# Shaping an antibody Fv against transcription factor IIIC gamma

The target was the gamma subunit of transcription factor IIIC from Nannochloropsis gaditana, or possibly one domain of it. Its site was a largely helical surface combining hydrophobic patches with polar and charged side chains.

Target sequence: MEDSNGAHGRDMEERGERLVKGATRALEQEVVYNMGRAFHQAGLLHMAVPFYQDALTIFDRYQEELRTVDGKGHVTREAAWNLVCIYREGECRELARLVVGRYLRMDRGTGIE

Starting Fv: VH: QVQLKESGPGLVAPSQSLSITCTVSGFSLTSYSVNWIRQPPGKGLEWLGMISTSGETDYNSALKSRLSITKDNSKSQVFLKMNSLQTDDTARYYCARLLTGGYYNRVFDYWGQGTLVTVSA VL: DIQMTQTTSSLSASLGDRVTISCRASHDIIGKLNWYQQKPDGTLKLLIYYAIFLQSGVPSRFSGSGSGTDYSLTISNLEQEDVATYFCQQNFGDTVTFGGGTKLEIK

Co-folded model of the target and the binder:
């Protein structure tokens, strides 16, 4: 027999665990993203790319955990945008389009170019 | 100067366990993750697994039940253990460092020279 | 698993030539493709990461290109030290996989 307090308590506990996991992944992502930004602003594009790619890999691997954080709570789109900028400066339009298609197309009518 | 060097037993009998040590210098194991890759003679490369800066491990799913990766940060050493060896585990075993400090990118910027392990009765 | 195919297992070229080594992924890997050189003595080094970026210390005669499922490594002005086997590797999927390698020889 499940009473409503027991089921409600387990639901709240499970939700809390998902929120902590999502916040942890978003924090890990923000750390590598900020490293990428530091190198990028210093003009060291070769050094910035792996960090932006790490940020995107965190999204690719832990997408379900990141769903518990609203879009402003994780930096996937920011990392993708900066990587697109690097690819466009290097004349790698095909790679830029792939990044846009995977990480930036989910916005309805507000896509980034 | 970044260096990695593998040290292993050379010859191991079937059904026994393999232990290989990767000794690193020029970087800290608290700052970079280390991976293990092997290459059977005349064949391609196979990723085995990794240990992160914090000590988290990830393994090739096909081999996970037989692998254990550990490290000693103070000795600058990473250890690979593989159980239940068979002759098709004969390979050159490499350790390699990730390009960045996490384990997410899996780009291997520095490699050891590799150590040959032969599994033979 | 994402399978990486290097259909050319062996390639022979002359000094000064421009050679291109191809790599195909079974799935779109979004530029998460890296190139390694293995010298005859078994030593390995990174050449190109994320499809196009040259690793520090690697000569500029090496370059990478491609997108989606099709990627290439180009070596211009071939030199004797370039005798090696070249492997592609993807880091998009959960499991890292390598191509079968392309052995380059100088005739």
């Amino acid at each position: 027999m499940e009473d409503s307090n027991g089921a409600h308590g387990r639901d709240m506990e499970e939700r809390g665990e998902r929120l902590v996991k999502g916040a942890t992944r978003a924090l890990e992502q923000e750390v590598v993203y900020n490293m990428g930004r530091a190198f990028h602003q210093a003009g060291l594009l070769h050094m910035a790319v792996p960090f932006y790619q790490d940020a995107l890999t965190i999204f690719d691997r832990y997408q379900e955990e990141l769903r518990t954080v609203d879009g402003k709570g994780h930096v996937t789109r920011e990392a993708a945008w900066n990587l697109v900028c690097i690819y466009r400066e290097g004349e790698c339009r095909e790679l830029a389009r792939l990044v846009v298609g995977r990480y930036l197309r989910m916005d309805r009518g507000t896509g980034i170019e | 100067q970044v260096q990695l060097k593998e040290s292993g037993p050379g010859l191991v009998a079937p059904s026994q366990s393999l232990s290989i040590t990767c000794t690193v210098s020029g970087f800290s194991l608290t700052s970079y993750s280390v991976n293990w890759i092997r290459q059977p003679p005349g064949k391609g490369l196979e990723w085995l697994g990794m240990i992160s800066t914090s000590g988290e491990t990830d393994y090739n799913s096909a081999l996970k039940s037989r692998l254990s990766i550990t490290k000693d940060n103070s000795k600058s050493q990473v250890f690979l253990k593989m159980n239940s060896l068979q002759t098709d585990d004969t390979a050159r075993y490499y350790c390699a460092r990730l390009l960045t400090g996490g384990y997410y990118n899996r780009v291997f910027d520095y490699w050891g020279q590799g150590t040959l392990v032969t599994v033979s009765a | 698993d994402i399978q990486m195919t290097q259909t050319t297992s062996s390639l022979s070229a002359s000094l000064g030539d421009r050679v291109t080594i191809s790599c195909r992924a079974s799935h779109d890997i979004i530029g998460k493709l890296n190139w390694y050189q293995q010298k005859p003595d078994g030593t390995l080094k990174l050449l190109i990461y994320y499809a196009i970026f040259l690793q520090s210390g690697v000569p500029s005669r090496f370059s990478g290109s491609g997108s989606g499922t099709d990627y290439s490594l180009t070596i211009s002005n071939l030199e004797q030290e370039d005798v090696a086997t070249y492997f592609c590797q993807q880091n998009f999927g959960d499991t890292v996989t390598f191509g079968g390698g392309t052995k380059l020889e100088i005739k």

Every structure and binding outcome here came from computation, and none from measurement. Residues are numbered sequentially along each chain; binder residues are marked VH or VL, and unmarked residues belong to the target.

## CDR-L1 and the central contacts

The first mutant, VL Gly31Arg, replaced a glycine that grazed Leu95. Its predicted effect on binding was strongly unfavorable, and the starting design was kept. No reliable pose emerged, possibly because a long, charged side chain could not be accommodated beside the target leucine.

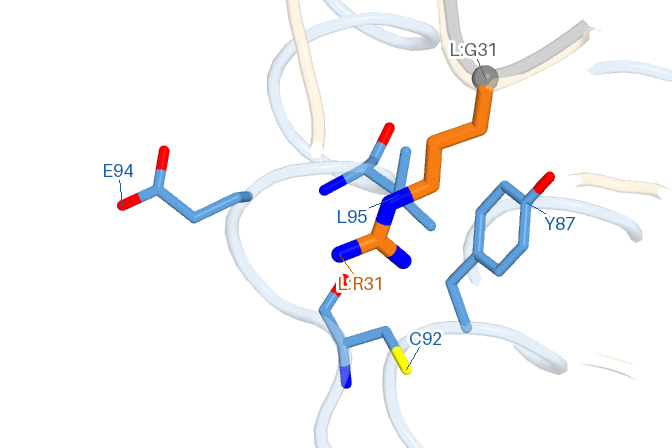
VL Gly31Arg is overlaid on the earlier pose near Tyr87, Cys92, Glu94 and Leu95, with the old residue gray, the new one orange and the target blue. In every panel, a dashed line is a polar contact in that particular model; the text follows the consensus of the predictions, so the two can differ.

In VH Asn105His/VL Tyr50His, the original asparagine hydrogen-bonded to Asp54, while the tyrosine lay against Val49, Pro50 and Gln53. The mutant was predicted to bind far worse than the starting design and was dropped. It could not be placed with confidence, and either histidine might have been responsible.

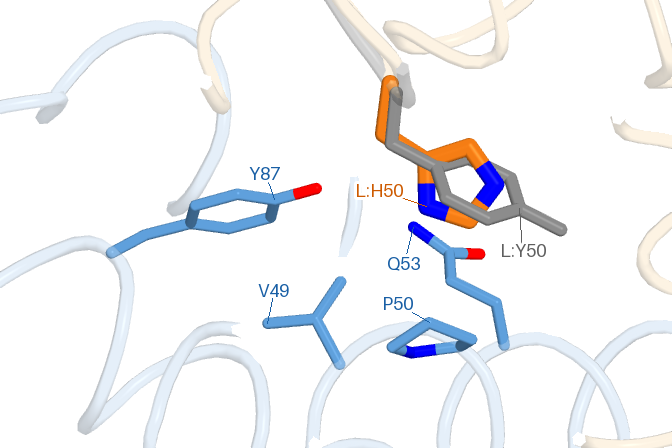
VL Tyr50His is overlaid on the earlier pose beside Val49, Pro50, Gln53 and Tyr87.

VL Asp28Glu lengthened an acidic residue that only just reached Leu98. In the model it performed better than the starting design and became the best design so far. The glutamate rested against Leu98, and VL Ile30 gained contact with Val99. The extra methylene probably supplied reach and nonpolar surface while preserving the charge.

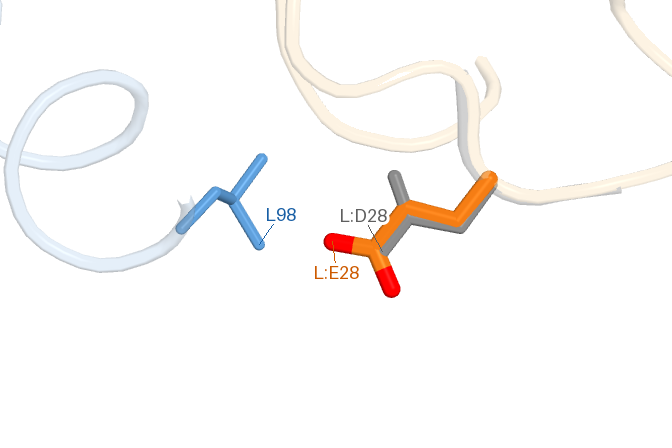
VL Asp28Glu is shown with target Leu98.

## Around target Arg61 and CDR-L2

VH Arg106Tyr removed a positive charge lying near the similarly charged Arg61. Computed binding came out weaker than for the best design so far, so the arginine stayed. The tyrosine hydrogen-bonded to Arg61 and VH Tyr103 met Val32, but VH Asn105 lost its backbone hydrogen bond to Asp54. That loss may have outweighed any relief of repulsion.

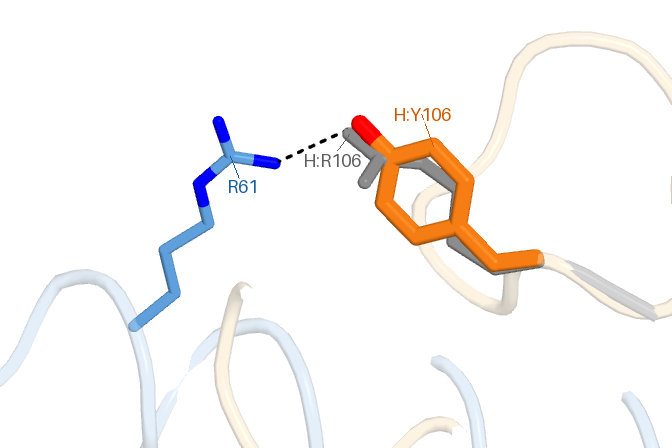
VH Arg106Tyr is shown with target Arg61.

VL Ala51Tyr/VL Gly93Ser enlarged two residues that lightly brushed Leu95 and Arg61, respectively. The predicted effect was strongly unfavorable, and neither was kept. The tyrosine packed against Leu95, the serine backbone hydrogen-bonded to Arg61, and VL Asp94 also met Arg61, while VL Ser67 lost Leu95. These contacts did not explain so large a decline.

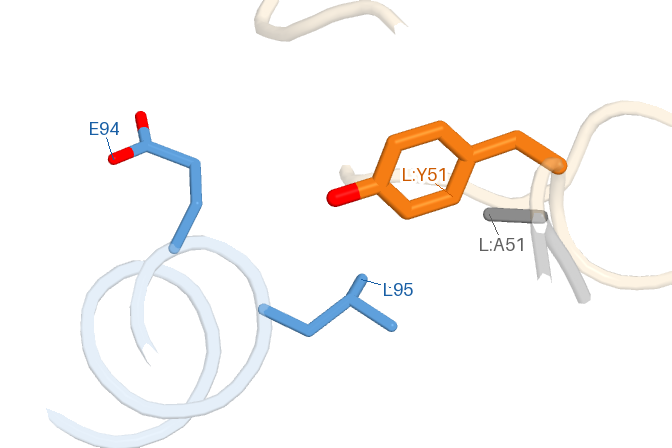
VL Ala51Tyr is shown beside target Glu94 and Leu95.

VH Arg106Ser/VL Tyr50Phe changed the arginine near Arg61 and removed the hydroxyl from the ring covering Val49, Pro50 and Gln53. This mutant was expected to bind worse than the best design so far and was set aside. The phenylalanine kept those partners, whereas the serine had no stable contact. VL Lys32 traded a Gln53 hydrogen bond for an Asp60 salt bridge, and VL Ser67 lost Leu95. Neither substitution could be blamed individually.

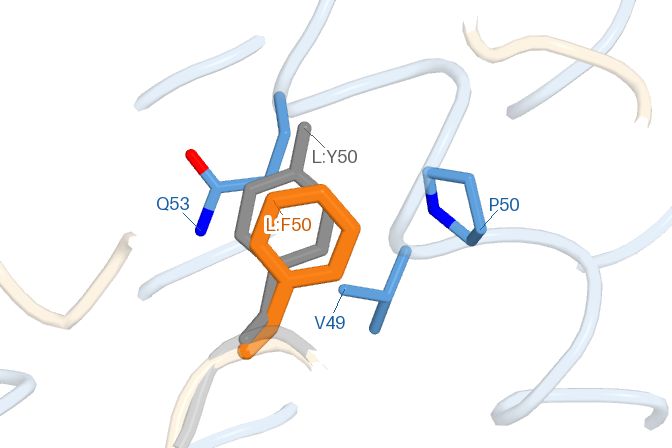
VL Tyr50Phe is shown against target Val49, Pro50 and Gln53.

## The light-chain loops beside CDR-H3

VH Leu99Ile/VL Lys32Arg altered a leucine touching Pro50 and a lysine hydrogen-bonded to Gln53 and Thr57. The pair outperformed the best design so far in the prediction and was carried forward. The isoleucine retained Pro50, and the arginine formed hydrogen bonds to Gln53 and Tyr103 and a salt bridge with Asp60. VH Asn105 gained a bond to the Pro50 backbone, while VL Ile30 exchanged Leu98 and Val99 for Tyr103. The broad guanidinium group plausibly helped by linking several polar partners, although its contribution was not isolated.

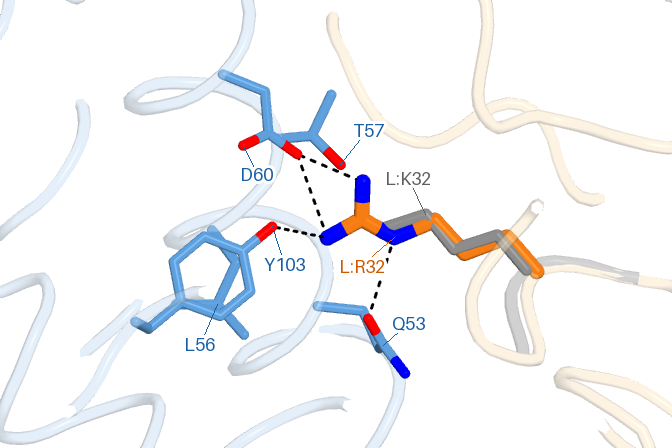
VL Lys32Arg is shown among target Gln53, Leu56, Thr57, Asp60 and Tyr103.

VL Gly31Asp/VL Phe53Leu replaced the glycine near Leu95 and a ring nestled against Val49, Ile86 and Tyr87. Modelled binding came out far weaker, and the pair was discarded. The pose shifted, leaving the leucine on Leu95 and the aspartate without a lasting partner. Despite new contacts elsewhere, VH Thr100 lost its Asp54 hydrogen bond and VL Glu28 lost Leu98. Added charge, lost aromatic packing or both could have displaced the Fv.

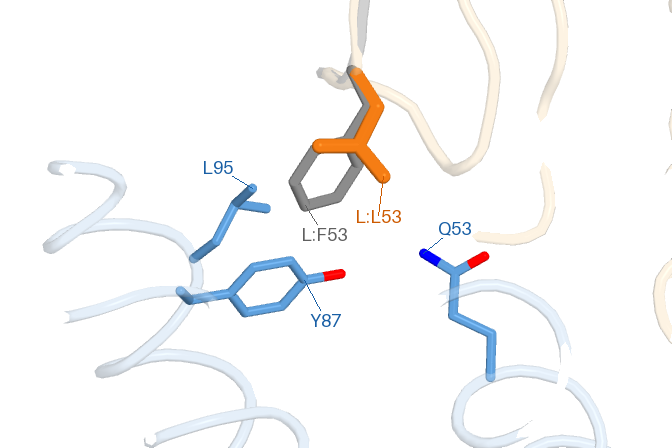
VL Phe53Leu is shown near target Gln53, Tyr87 and Leu95, with the earlier binder overlaid on the new pose.

## CDR-H3 along the Asp54 helix

VH Thr100Leu/VH Asn105His changed two residues that hydrogen-bonded to Asp54 and contacted Pro50; the threonine also touched Phe51. The computed effect was unfavorable, and both original residues stayed. The leucine kept only Phe51 and the histidine scarcely reached Asp54, although the VH Tyr103 backbone gained a bond to it. Compact polar groups seemed better suited to this carboxylate.

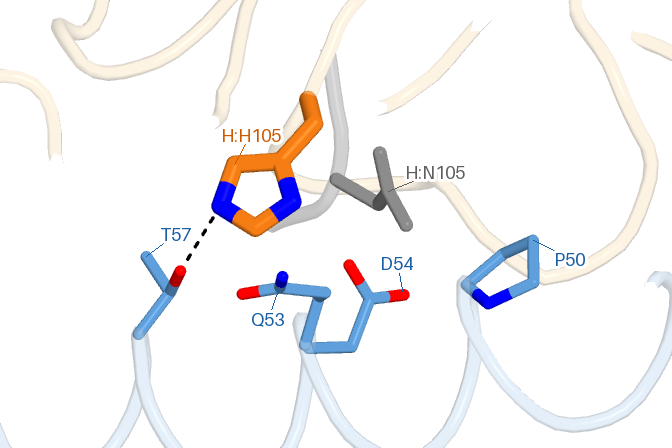
VH Asn105His is shown with target Pro50, Gln53, Asp54 and Thr57.

In VH Asp58Tyr/VH Tyr104Ile, the original aspartate had no persistent contact, whereas the original tyrosine hydrogen-bonded to Arg25 and Glu28 and lay against Thr57, Ile58, Arg61 and Tyr62. The mutant was predicted to bind about as well as the best design so far and was not adopted. VH Tyr58 remained unengaged. The isoleucine packed against Asp54, Thr57 and Ile58, and its backbone bonded to Arg61. VH Tyr103 took over the bonds to Arg25 and Glu28, perhaps compensating for its neighbor.

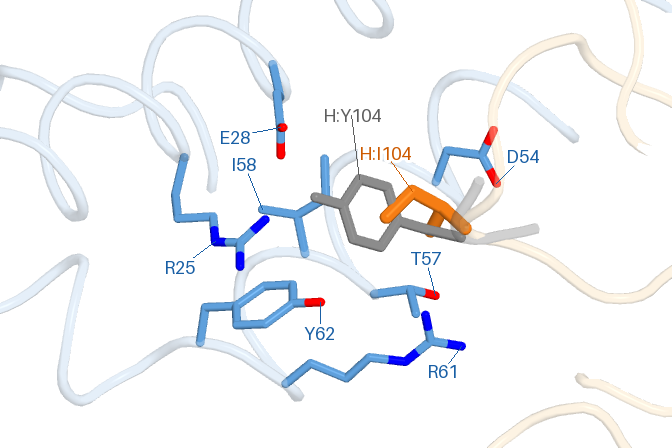
VH Tyr104Ile is shown among target Arg25, Glu28, Asp54, Thr57, Ile58, Arg61 and Tyr62.

## The light chain around target Gln53

VL Tyr50Leu put an aliphatic side chain in place of the ring on Val49, Pro50 and Gln53. It performed worse in the model than the best design so far and was dropped. Leucine touched the same residues, but the VH Thr100 hydrogen bond and VH Asn105 packing at Asp54 disappeared. The tyrosine may therefore have helped to seat CDR-H3.

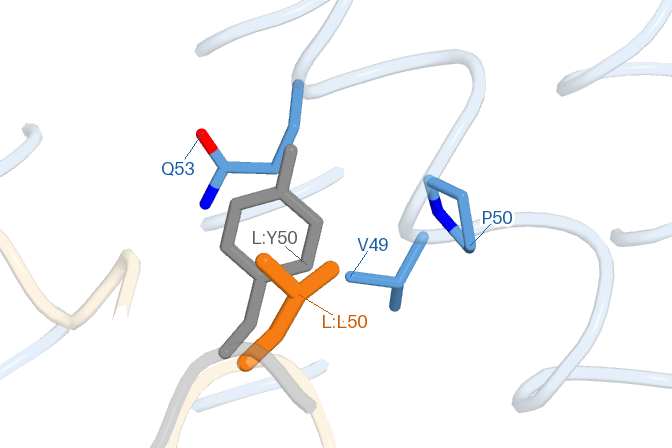
VL Tyr50Leu is shown against target Val49, Pro50 and Gln53.

VL Arg32Tyr/VL Ala51Glu replaced the arginine linking Gln53, Asp60 and Tyr103, together with the alanine bordering Leu95. Predicted binding came out far weaker, and neither substitution was retained. No dependable pose was found. Losing the salt bridge and placing a carboxylate near Leu95 and Glu94 were both plausible causes.

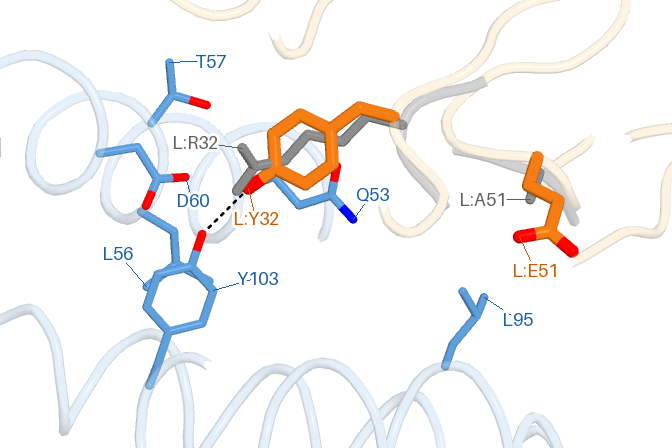
VL Arg32Tyr/VL Ala51Glu is shown with target Gln53, Leu56, Thr57, Asp60, Leu95 and Tyr103.

VL Tyr50Val shortened the side chain covering Val49, Pro50 and Gln53. Its computed effect was strongly unfavorable, so the tyrosine remained. Valine contacted Val49, Gln53 and Tyr87 but missed Pro50. VH Ile99 also lost Pro50, and CDR-H3 contacts with Asp54 were again disrupted. Shorter reach probably explained why valine fared worse than leucine.

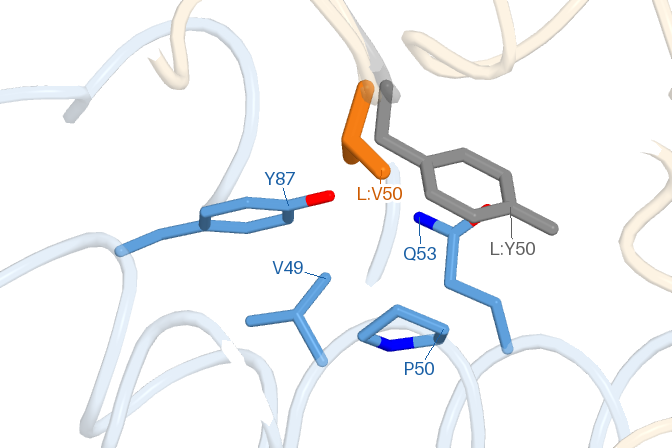
VL Tyr50Val is shown beside target Val49, Pro50, Gln53 and Tyr87.

## The CDR3 loops at target Asp54 and Arg61

VH Ile99Leu/VH Asn105Ser restored the leucine at Pro50 and replaced an asparagine bonded to Asp54 and the Pro50 backbone. The mutant was predicted to bind better than the best design so far and took its place. The leucine kept Pro50, while the serine hydrogen-bonded to both the side chain and backbone of Asp54. A close fit of the small hydroxyl was a likely reason, though the leucine may also have contributed.

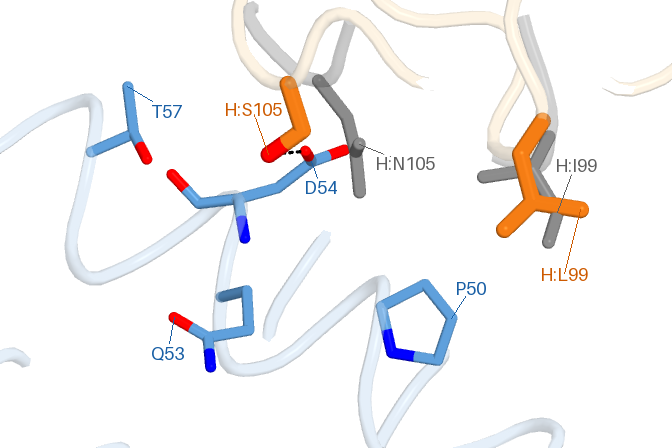
VH Ile99Leu/VH Asn105Ser is shown with target Pro50, Gln53, Asp54 and Thr57.

VH Arg106Ala/VL Asp94Trp removed both the positive charge near Arg61 and an aspartate salt-bridged to it. In the prediction it performed about on par with the best design so far and was not adopted. The alanine made no sustained contact, and the tryptophan leaned against Arg61. New packing and reduced repulsion may have offset the lost salt bridge.

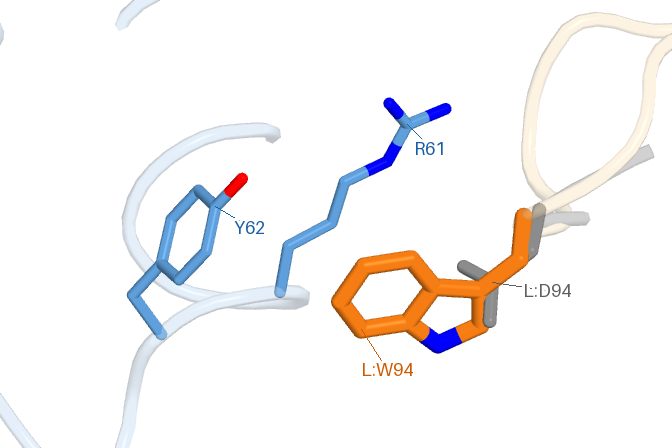
VL Asp94Trp is shown beside target Arg61 and Tyr62.

## The whole interface

The best design overall was VH Asn105Ser/VL Asp28Glu/VL Lys32Arg. It was predicted to bind far better than the starting Fv, with a confidently modelled interface.

Final Fv: VH: QVQLKESGPGLVAPSQSLSITCTVSGFSLTSYSVNWIRQPPGKGLEWLGMISTSGETDYNSALKSRLSITKDNSKSQVFLKMNSLQTDDTARYYCARLLTGGYYSRVFDYWGQGTLVTVSA VL: DIQMTQTTSSLSASLGDRVTISCRASHEIIGRLNWYQQKPDGTLKLLIYYAIFLQSGVPSRFSGSGSGTDYSLTISNLEQEDVATYFCQQNFGDTVTFGGGTKLEIK

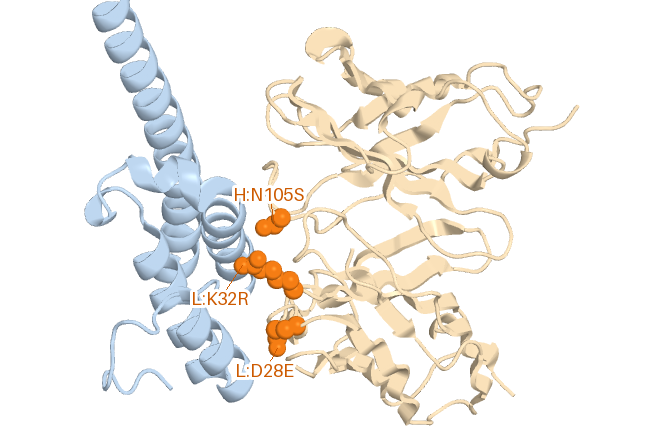
The whole final complex is shown with the target pale blue, the binder pale orange and the side chains changed from the start as orange spheres.

The predictions favored small hydrogen-bonding residues at Asp54, namely VH Thr100 and VH Ser105, and an arginine at VL 32 spanning Gln53, Asp60 and Tyr103, although these preferences came from paired substitutions. Single substitutions supported glutamate at VL 28 to reach Leu98 and tyrosine at VL 50 over Val49 and Pro50. The favored design also kept an aliphatic residue at VH 99 on Pro50, with VL Ile52 and VL Phe53 covering the hydrophobic patch around Tyr87.

The models disfavored mutants with bulk or charge at VL 31 or VL 51, smaller side chains at VL 50 or VL 53, or histidine at VH 105. VH 104 appeared more tolerant when a neighbor supplied its hydrogen bonds, and no mutant that removed the apparent repulsion at VH Arg106 improved predicted binding.